A minibinder against a TatD family hydrolase

The starting design was a 65-residue minibinder of three helices, which sat against a loop-rich surface of its target, a TatD family hydrolase from Petrotogaceae.

Target sequence: MKYIDTHCHLLFPYYDEDREEVLQKVNDELDLFIEIGGDLDNSQKVVDFIKNQPKAFGTVGIHPTDSEGFDINLIDKLEELAKNDKIVGIGETGLDFYWETNKQTQYKVFDAQVSIAEKLNKPLVLHIRDAYDEAYEFLKKSNLPSKLGVVHCFSDTWETAKKFLDLGFYLGFDGPITYPKNAELRKVVQQTPFERILPETDSPFLPPVPFRGKRNMPIYVKYVYEKIAEIKKIDIEELKSKLYFNTMSLFF

Starting binder: SVIRENIESLLRALRRNLNEEEFEELREEAEEFLDKVLEDNDDDDFENDRDFEDFFYKMERLFRR

This is the structural model for those sequences.
């Protein structure tokens, strides 16, 4: 078993100068990776990109901070992109109340994407910030895809994590679990059942120690694996098998 | 500084697709963001990394398709 990255953005301009070199390393070191869409144009690029990448899968979605910039009348175009067989989820979608964006517009765009996910029976890839209780209450009342989804880059308390786990969601953990100041987040990793953990980088963002201040890459997911293995007191090769199984269970 | 390195990386990533006036506008937005973030948090706070990611989405939308 090699490594998996369930959440990355290799199509962002951070890679324009060396994307092919980065992809070569990703193809050598990972078994698969999931490229995450964040708006309609980027989602189209994800669909085009994954055609020529045997180890790549994708999602299509409208990131909550992009909701005001999205014309809701174009939601059917997003649904059409989502029907591609290598699009394994709907996202990045959700709620972000940190920046005082238009909350009503975020709910509307989020609801539309949850509806696509349920209709196509594809899991959600959730972005949540300063809105965990609100997202939980919204999702509890929604018609959801059978496998529900993942809370990407989980960053709240165990009490909050337990709510999403009890609904049936997976939790994504990223470079921040390696940060010295994040002992409380590491306690959440410890308490999360093995079968509900997914490994992520969020490349180019959130590089794990020792790459703080540098561009992240999917090949750095191994540092996320090593931290999870340390916290869970599990052999790294056994962890690779468990996280492979979890990824297959949610997205395939 | 972690957040300043993130900002410099953003400026480099977007530079070649912007004319001089657009790049100066991006630079001004980035300096205002940096000042606000460091007023609120320590340089290596995880919240800064989350704030920066959101800032990237805003700038990407403003200057790119």
């Amino acid at each position: 078993m090699k490594y998996i990255d369930t959440h990355c953005h290799l199509l962002f301009p951070y890679y324009d100068e060396d994307r092919e070199e980065v992809l070569q390393k990703v193809n050598d070191e990972l078994d698969l990776f999931i490229e995450i869409g964040g708006d309609l144009d980027n989602s189209q690029k994800v669909v085009d990109f994954i055609k020529n990448q045997p180890k790549a899968f994708g999602t299509v979605g409208i990131h909550p901070t992009d909701s005001e910039g999205f014309d809701i009348n174009l939601i059917d175009k997003l649904e059409e992109l989502a029907k591609n067989d290598k699009i394994v989820g709907i996202g990045e979608t959700g709620l972000d109340f940190y920046w005082e964006t238009n909350k009503q517009t975020q709910y509307k765009v989020f609801d539309a994407q949850v509806s696509i996910a349920e209709k196509l029976n594809k899991p959600l890839v959730l972005h949540i910030r300063d809105a965990y209780d609100e997202a939980y209450e919204f999702l509890k009342k929604s018609n959801l895809p059978s496998k529900l989804g993942v809370v990407h880059c989980f960053s709240d308390t165990w009490e909050t994590a337990k709510k999403f786990l009890d609904l049936g969601f997976y939790l994504g953990f990223d470079g921040p679990i390696t940060y010295p100041k994040n002992a409380e987040l590491r306690k959440v990793v410890q308490q999360t059942p093995f079968e509900r953990i997914l490994p992520e980088t969020d490349s180019p963002f959130l590089p794990p120690v020792p790459f703080r201040g540098k561009r992240n890459m999917p090949i750095y997911v191994k540092y996320v694996y090593e931290k999870i293995a340390e916290i869970k007191k599990i052999d790294i090769e056994e962890l690779k098998s468990k996280l492979y199984f979890n990824t297959m269970s949610l997205f395939f | 500084s972690v957040i300043r390195e993130n900002i410099e990386s953003l400026l480099r990533a977007l530079r070649r697709n912007l004319n001089e006036e657009e790049f100066e506008e991006l630079r001004e937005e980035a300096e205002e963001f940096l000042d606000k973030v460091l007023e609120d948090n320590d340089d290596d706070d995880f919240e800064n990394d989350r704030d920066f990611e959101d800032f990237f989405y805003k700038m990407e939308r403003l200057f790119r398709r």

The binder's third helix made most of the contacts, laying aromatic rings against target Phe12, Tyr14, Tyr179 and Phe205 and gathering acidic side chains around target Arg129. Its first helix ran past target Pro13, Tyr14, Arg212 and Gly213, while the second made little contact. Every structure and binding outcome here came from computation rather than experiment. Each candidate was made from the template, meaning the best design up to that point.

Candidate 1. Binder aspartate 44, in the loop before the third helix, was mutated to leucine. It had formed a salt bridge with target Lys181. The variant was predicted to be a weaker binder than the template and was dropped. It could not be placed reliably on the target, but leucine cannot pair with a lysine, and losing that pairing was a plausible cause.

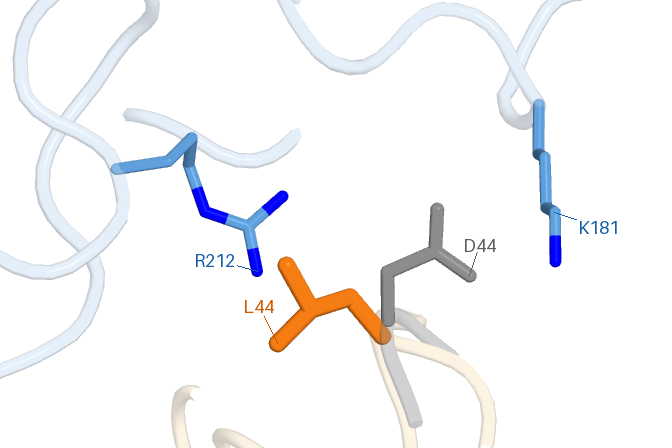
Binder aspartate 44 (gray) to leucine (orange), with target Lys181 and Arg212 in blue. Here and below, any dashes link polar atoms that lie close in one sampled model; only those that persist from model to model count as bonds in the text.

Candidate 2. Lysine 58 to arginine changed a residue of the binder's third helix that had rested against target Trp99. In essence, the mutation pushed predicted binding upward, and this became the template. Arg58 held no persistent contact with the target, and binder Tyr57 lost its hydrogen bond to target His9, so the contacts did not explain the gain.

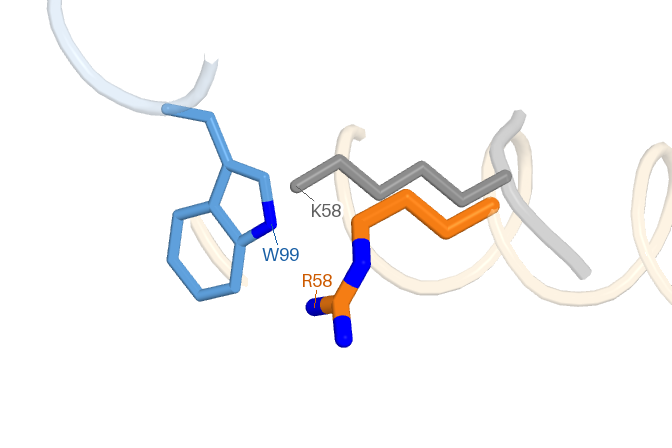
Binder lysine 58 to arginine, shown with target Trp99.

Candidate 3. Glutamate 5 to aspartate shortened a side chain in the binder's first helix that, in this template, touched target Gly213 and paired with Lys214. The prediction marked it as probably a far worse binder, and Glu5 stayed. No dependable bound arrangement emerged. Since the charge was unchanged, the likelier causes were aspartate's shorter reach or its poorer fit to a helix.

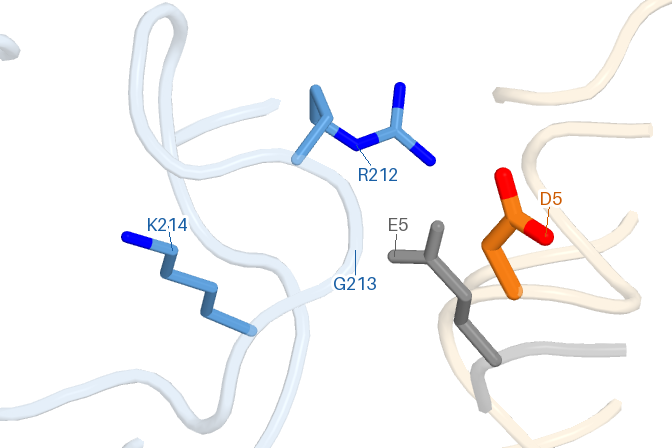
Binder glutamate 5 to aspartate, with target Arg212, Gly213 and Lys214.

Candidate 4. Phenylalanine 56 to tyrosine added a hydroxyl to a ring on the binder's third helix, nestled among target Phe12, Pro13, Tyr14 and Phe205. The computed outcome was a gain in binding, and the mutation was carried forward. Tyr56 stayed against Phe12 and Phe205 and hydrogen-bonded to the backbone of Tyr14, which probably gave the ring a polar anchor at the edge of a nonpolar patch. Elsewhere, binder Asn6 gained hydrogen bonds to target Gly213, while binder Asp51 and Arg61 lost contacts with target Tyr98 and Thr65, respectively.

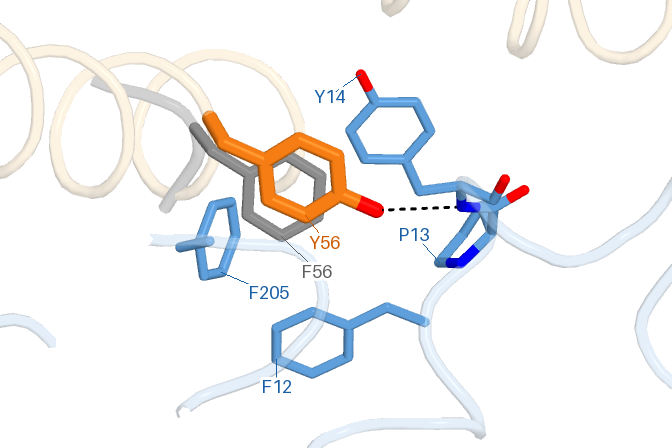
Binder phenylalanine 56 to tyrosine, among target Phe12, Pro13, Tyr14 and Phe205.

Candidate 5. Glutamate 60 to arginine reversed a charge late in the binder's third helix, where the glutamate had only grazed target Pro13. This variant was modelled as a weaker binder than the template and was set aside. Arg60 did form salt bridges with target Asp39 and Asp66, and the binder gained contacts with target Tyr98 and Trp99. However, binder Asp44 lost its bridge to target Lys181, which may have outweighed those additions.

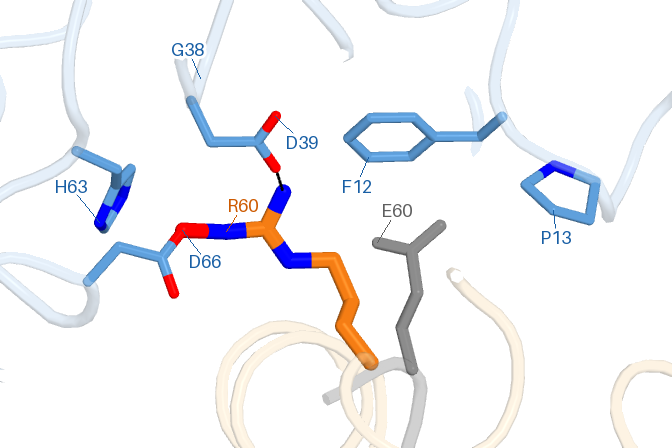
Binder glutamate 60 to arginine, with target residues including Pro13, Asp39 and Asp66.

Candidate 6. Two binder mutations came together, valine 2 to tyrosine and aspartate 51 to tryptophan. Val2, at the start of the first helix, had leaned on target Arg212, and Asp51, in the third, had paired with target Arg129. Together they drove predicted binding sharply downward, and neither was kept. The model found no convincing placement. The lost salt bridge or the bulk of either new ring could have been responsible.

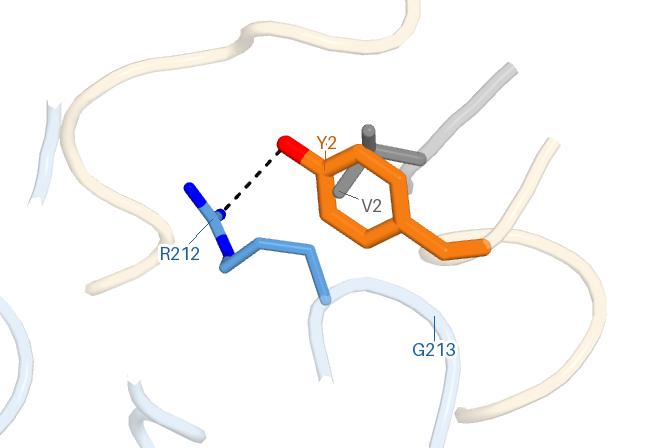
Binder valine 2 to tyrosine, beside target Arg212 and Gly213.

Candidate 7. Aspartate 42 to glutamate was combined with phenylalanine 46 to lysine. Binder Asp42 had reached from the loop to pair with target Lys181, while Phe46, early in the binder's third helix, had lain against target Ser155, Pro176 and Tyr179. The pair was predicted to make a much worse binder, so the template stood. Its position on the target was uncertain. Putting a charge where a ring had covered proline and tyrosine seemed the harsher change, although neither mutation was tried alone.

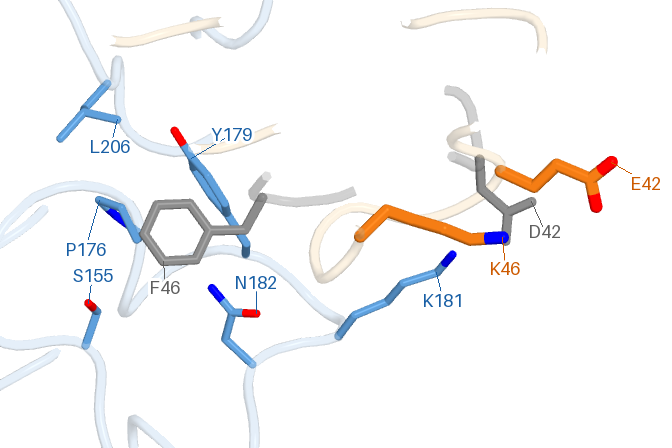
Binder phenylalanine 46 to lysine and aspartate 42 to glutamate, laid onto the template's pose near target Ser155, Pro176, Tyr179 and Lys181.

Candidate 8. Glutamate 53 to phenylalanine replaced an acid midway along the binder's third helix that had touched target Phe205 and sat near the like charge of target Asp202. The outcome was a large predicted loss of binding, and the mutation was discarded. There was no trustworthy complex to inspect. Removing the repulsion was evidently insufficient, perhaps because a rigid, nonpolar ring suited this charged site poorly.

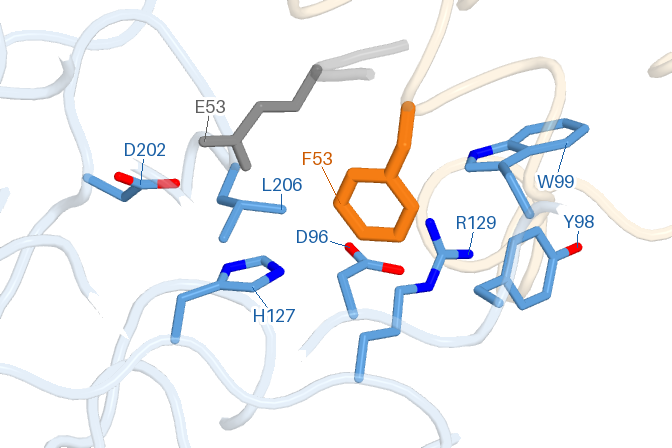
Binder glutamate 53 to phenylalanine, overlaid on the template's pose with target residues including Asp96, Arg129, Asp202 and Leu206.

Candidate 9. Aspartate 49, in the binder's third helix, was mutated to leucine. It had lain against target Tyr179, hydrogen-bonded to it, and formed a salt bridge with target Arg212. The leucine variant was computed to be a far weaker binder than the template and was not retained. Leu49 still touched Tyr179 but lacked the polar links, and binder Asn6 let go of target Gly213. New contacts, including a bridge from binder Asp44 to Arg212, apparently could not replace what the carboxylate had supplied.

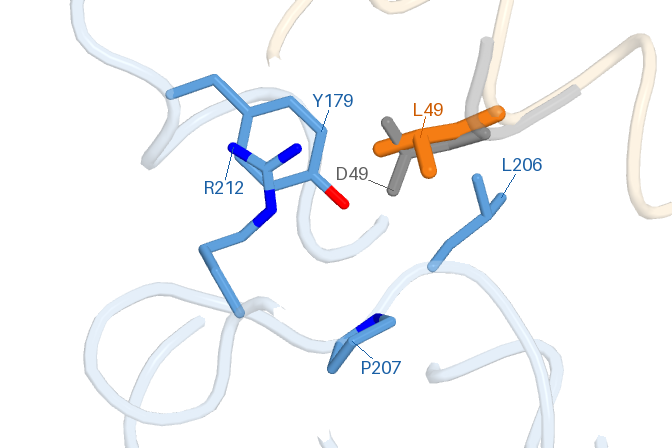
Binder aspartate 49 to leucine, with target Tyr179, Leu206, Pro207 and Arg212.

Candidate 10. Asparagine 6 to glutamine came with tyrosine 57 to arginine. On the binder's first helix, Asn6 had hydrogen-bonded to the backbone of target Gly213 and Lys214; on its third, Tyr57 had rested on target Phe12 and His63. Taken together, they moved predicted binding upward, and both entered the template. Gln6 preserved much of the hold on that backbone, while Arg57 kept the tyrosine's neighbours and added a salt bridge to target Glu92. That bridge was an attractive explanation, though the mutations were not separated. Meanwhile, binder Glu53 came close to the like charge of Glu92, and binder Asp44 lost a backbone hydrogen bond to target Arg212.

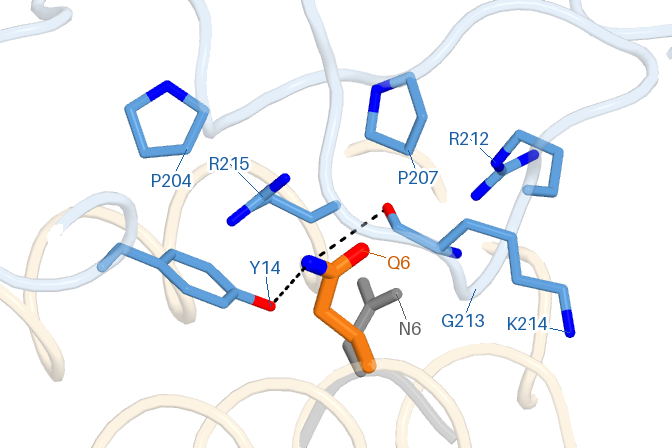
Binder asparagine 6 to glutamine, with target residues including Tyr14, Gly213 and Lys214.

Candidate 11. Arginine 50 to aspartate reversed a charge on the binder's third helix. The arginine had hydrogen-bonded to target Ser155 and lain against target Arg129, another positive residue. The prediction read as a much poorer binder, and Arg50 remained. No reliable binding mode was found. Although an acid looked complementary to Arg129, aspartate probably lacked the reach to make the arginine's contacts, and it added charge to an already acidic stretch of the binder.

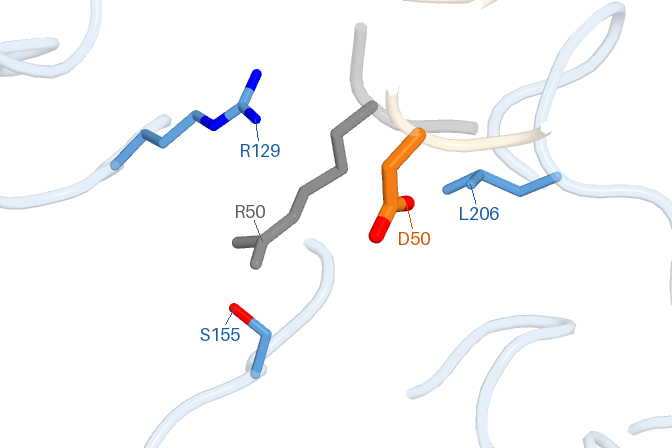
Binder arginine 50 to aspartate, with target Arg129, Ser155 and Leu206.

Candidate 12. Valine 2 to isoleucine was paired with glutamate 53 to lysine. Binder Val2 had touched target Arg212, and binder Glu53 had met target Phe205 while lying near the target acids Glu92 and Asp202. The modelled outcome was a gain in binding, and this became the template. Ile2 kept the contact with Arg212, while Lys53 formed a salt bridge with Asp202 and lay along target Phe205 and Leu206. Binder Glu47 also gained a hydrogen bond to target Tyr98, though binder Arg57 left target Phe12. Turning repulsion into attraction, which phenylalanine could not do, plausibly helped, but the isoleucine's share was unknown.

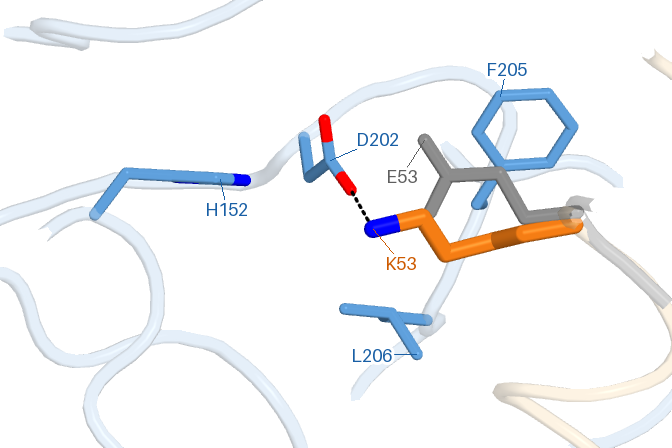
Binder glutamate 53 to lysine, with target His152, Asp202, Phe205 and Leu206.

Candidate 13. Serine 9 to leucine replaced a residue of the binder's first helix that had hydrogen-bonded to target Tyr14. The variant was about the same as the template in predicted binding, and the serine was kept. Leu9 touched target Tyr14, Lys214 and Arg215, and binder Arg12 gained a bridge to target Glu17. Against that, binder Gln6 lost hydrogen bonds to target Tyr14 and Gly213, and binder Leu10 no longer rested on Tyr14. The gains and losses seemed to cancel.

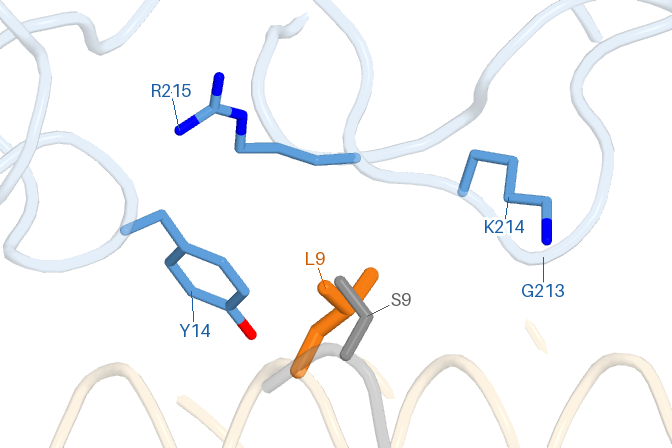
Binder serine 9 to leucine, with target Tyr14, Gly213, Lys214 and Arg215.

Candidate 14. Asparagine 17 to tyrosine accompanied arginine 50 to asparagine. Asn17, late in the binder's first helix, had hydrogen-bonded to target Asp16, and binder Arg50 still engaged target Arg129 and Ser155. In short, the pair sent expected binding steeply downward, and neither was adopted. The complex was too uncertain for its contacts to be read. A second shorter replacement faring badly fitted a need for arginine's reach, although the tyrosine could also have contributed.

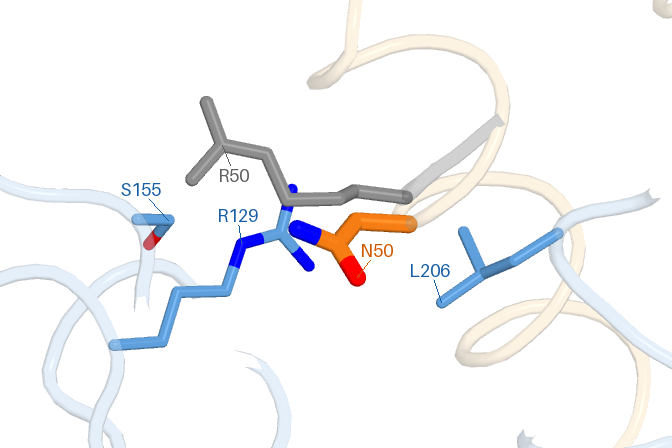
Binder arginine 50 to asparagine, with target Arg129, Ser155 and Leu206.

Candidate 15. Binder aspartate 49 was mutated to isoleucine, removing the carboxylate that linked to target Tyr179 and Arg212. The calculation labelled it probably a far worse binder, and the template was unchanged. It settled into no clear position on the target. With leucine also faring badly, loss of the acid was the likely common cause, perhaps compounded here by a beta-branched side chain in a helix.

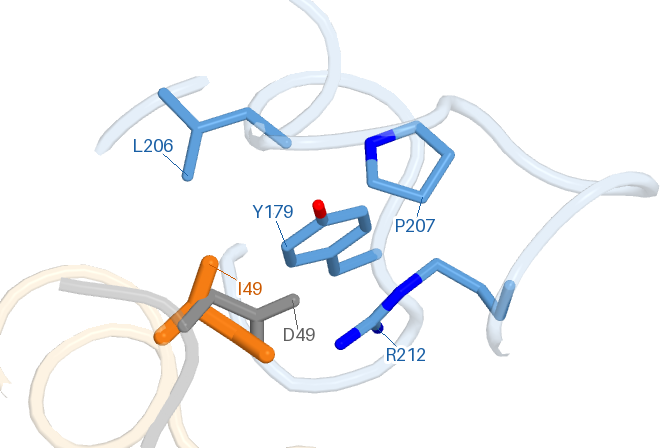
Binder aspartate 49 to isoleucine, with target Tyr179, Leu206, Pro207 and Arg212.

The best design overall was candidate 12, which had a confidently modelled interface and was predicted to bind far better than the start. It carried valine 2 to isoleucine, asparagine 6 to glutamine, glutamate 53 to lysine, phenylalanine 56 to tyrosine, tyrosine 57 to arginine and lysine 58 to arginine.

Final binder: SIIREQIESLLRALRRNLNEEEFEELREEAEEFLDKVLEDNDDDDFENDRDFKDFYRRMERLFRR

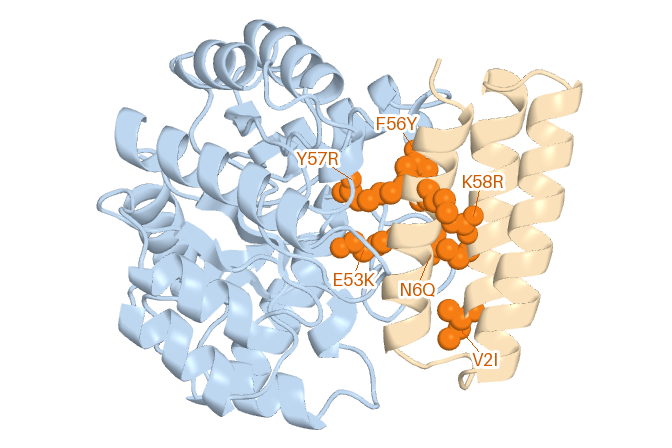
The final complex, with the target pale blue, the binder pale orange and the side chains that differ from the start as orange spheres.

The predictions favored a third helix whose charges matched the target patch by patch. That meant long, positive side chains at binder positions 53 and 57, facing target Asp202 and Glu92, although each arrived with a second mutation. It also meant acids at binder 42 and 44 for target Lys181, at 47, 51 and 54 for target Arg129, and most clearly at 49 for target Tyr179 and Arg212. Arginine was preferred at binder 50 despite its positive neighbour, and at 58 for no evident reason.

The favored design kept aromatic rings at binder 46, against target Pro176 and Tyr179, and at 52 and 56, against target Tyr14 and Phe205, with tyrosine at 56 adding a hydrogen bond to the backbone. On the binder's first helix, an aliphatic residue at 2, glutamate at 5 and an amide at 6 held the target loop from Arg212 to Lys214. The predictions argued against nonpolar replacements for the interface acids, against shortening binder 5 or 50, and against arginine at 60, where new salt bridges came with the loss of an established one.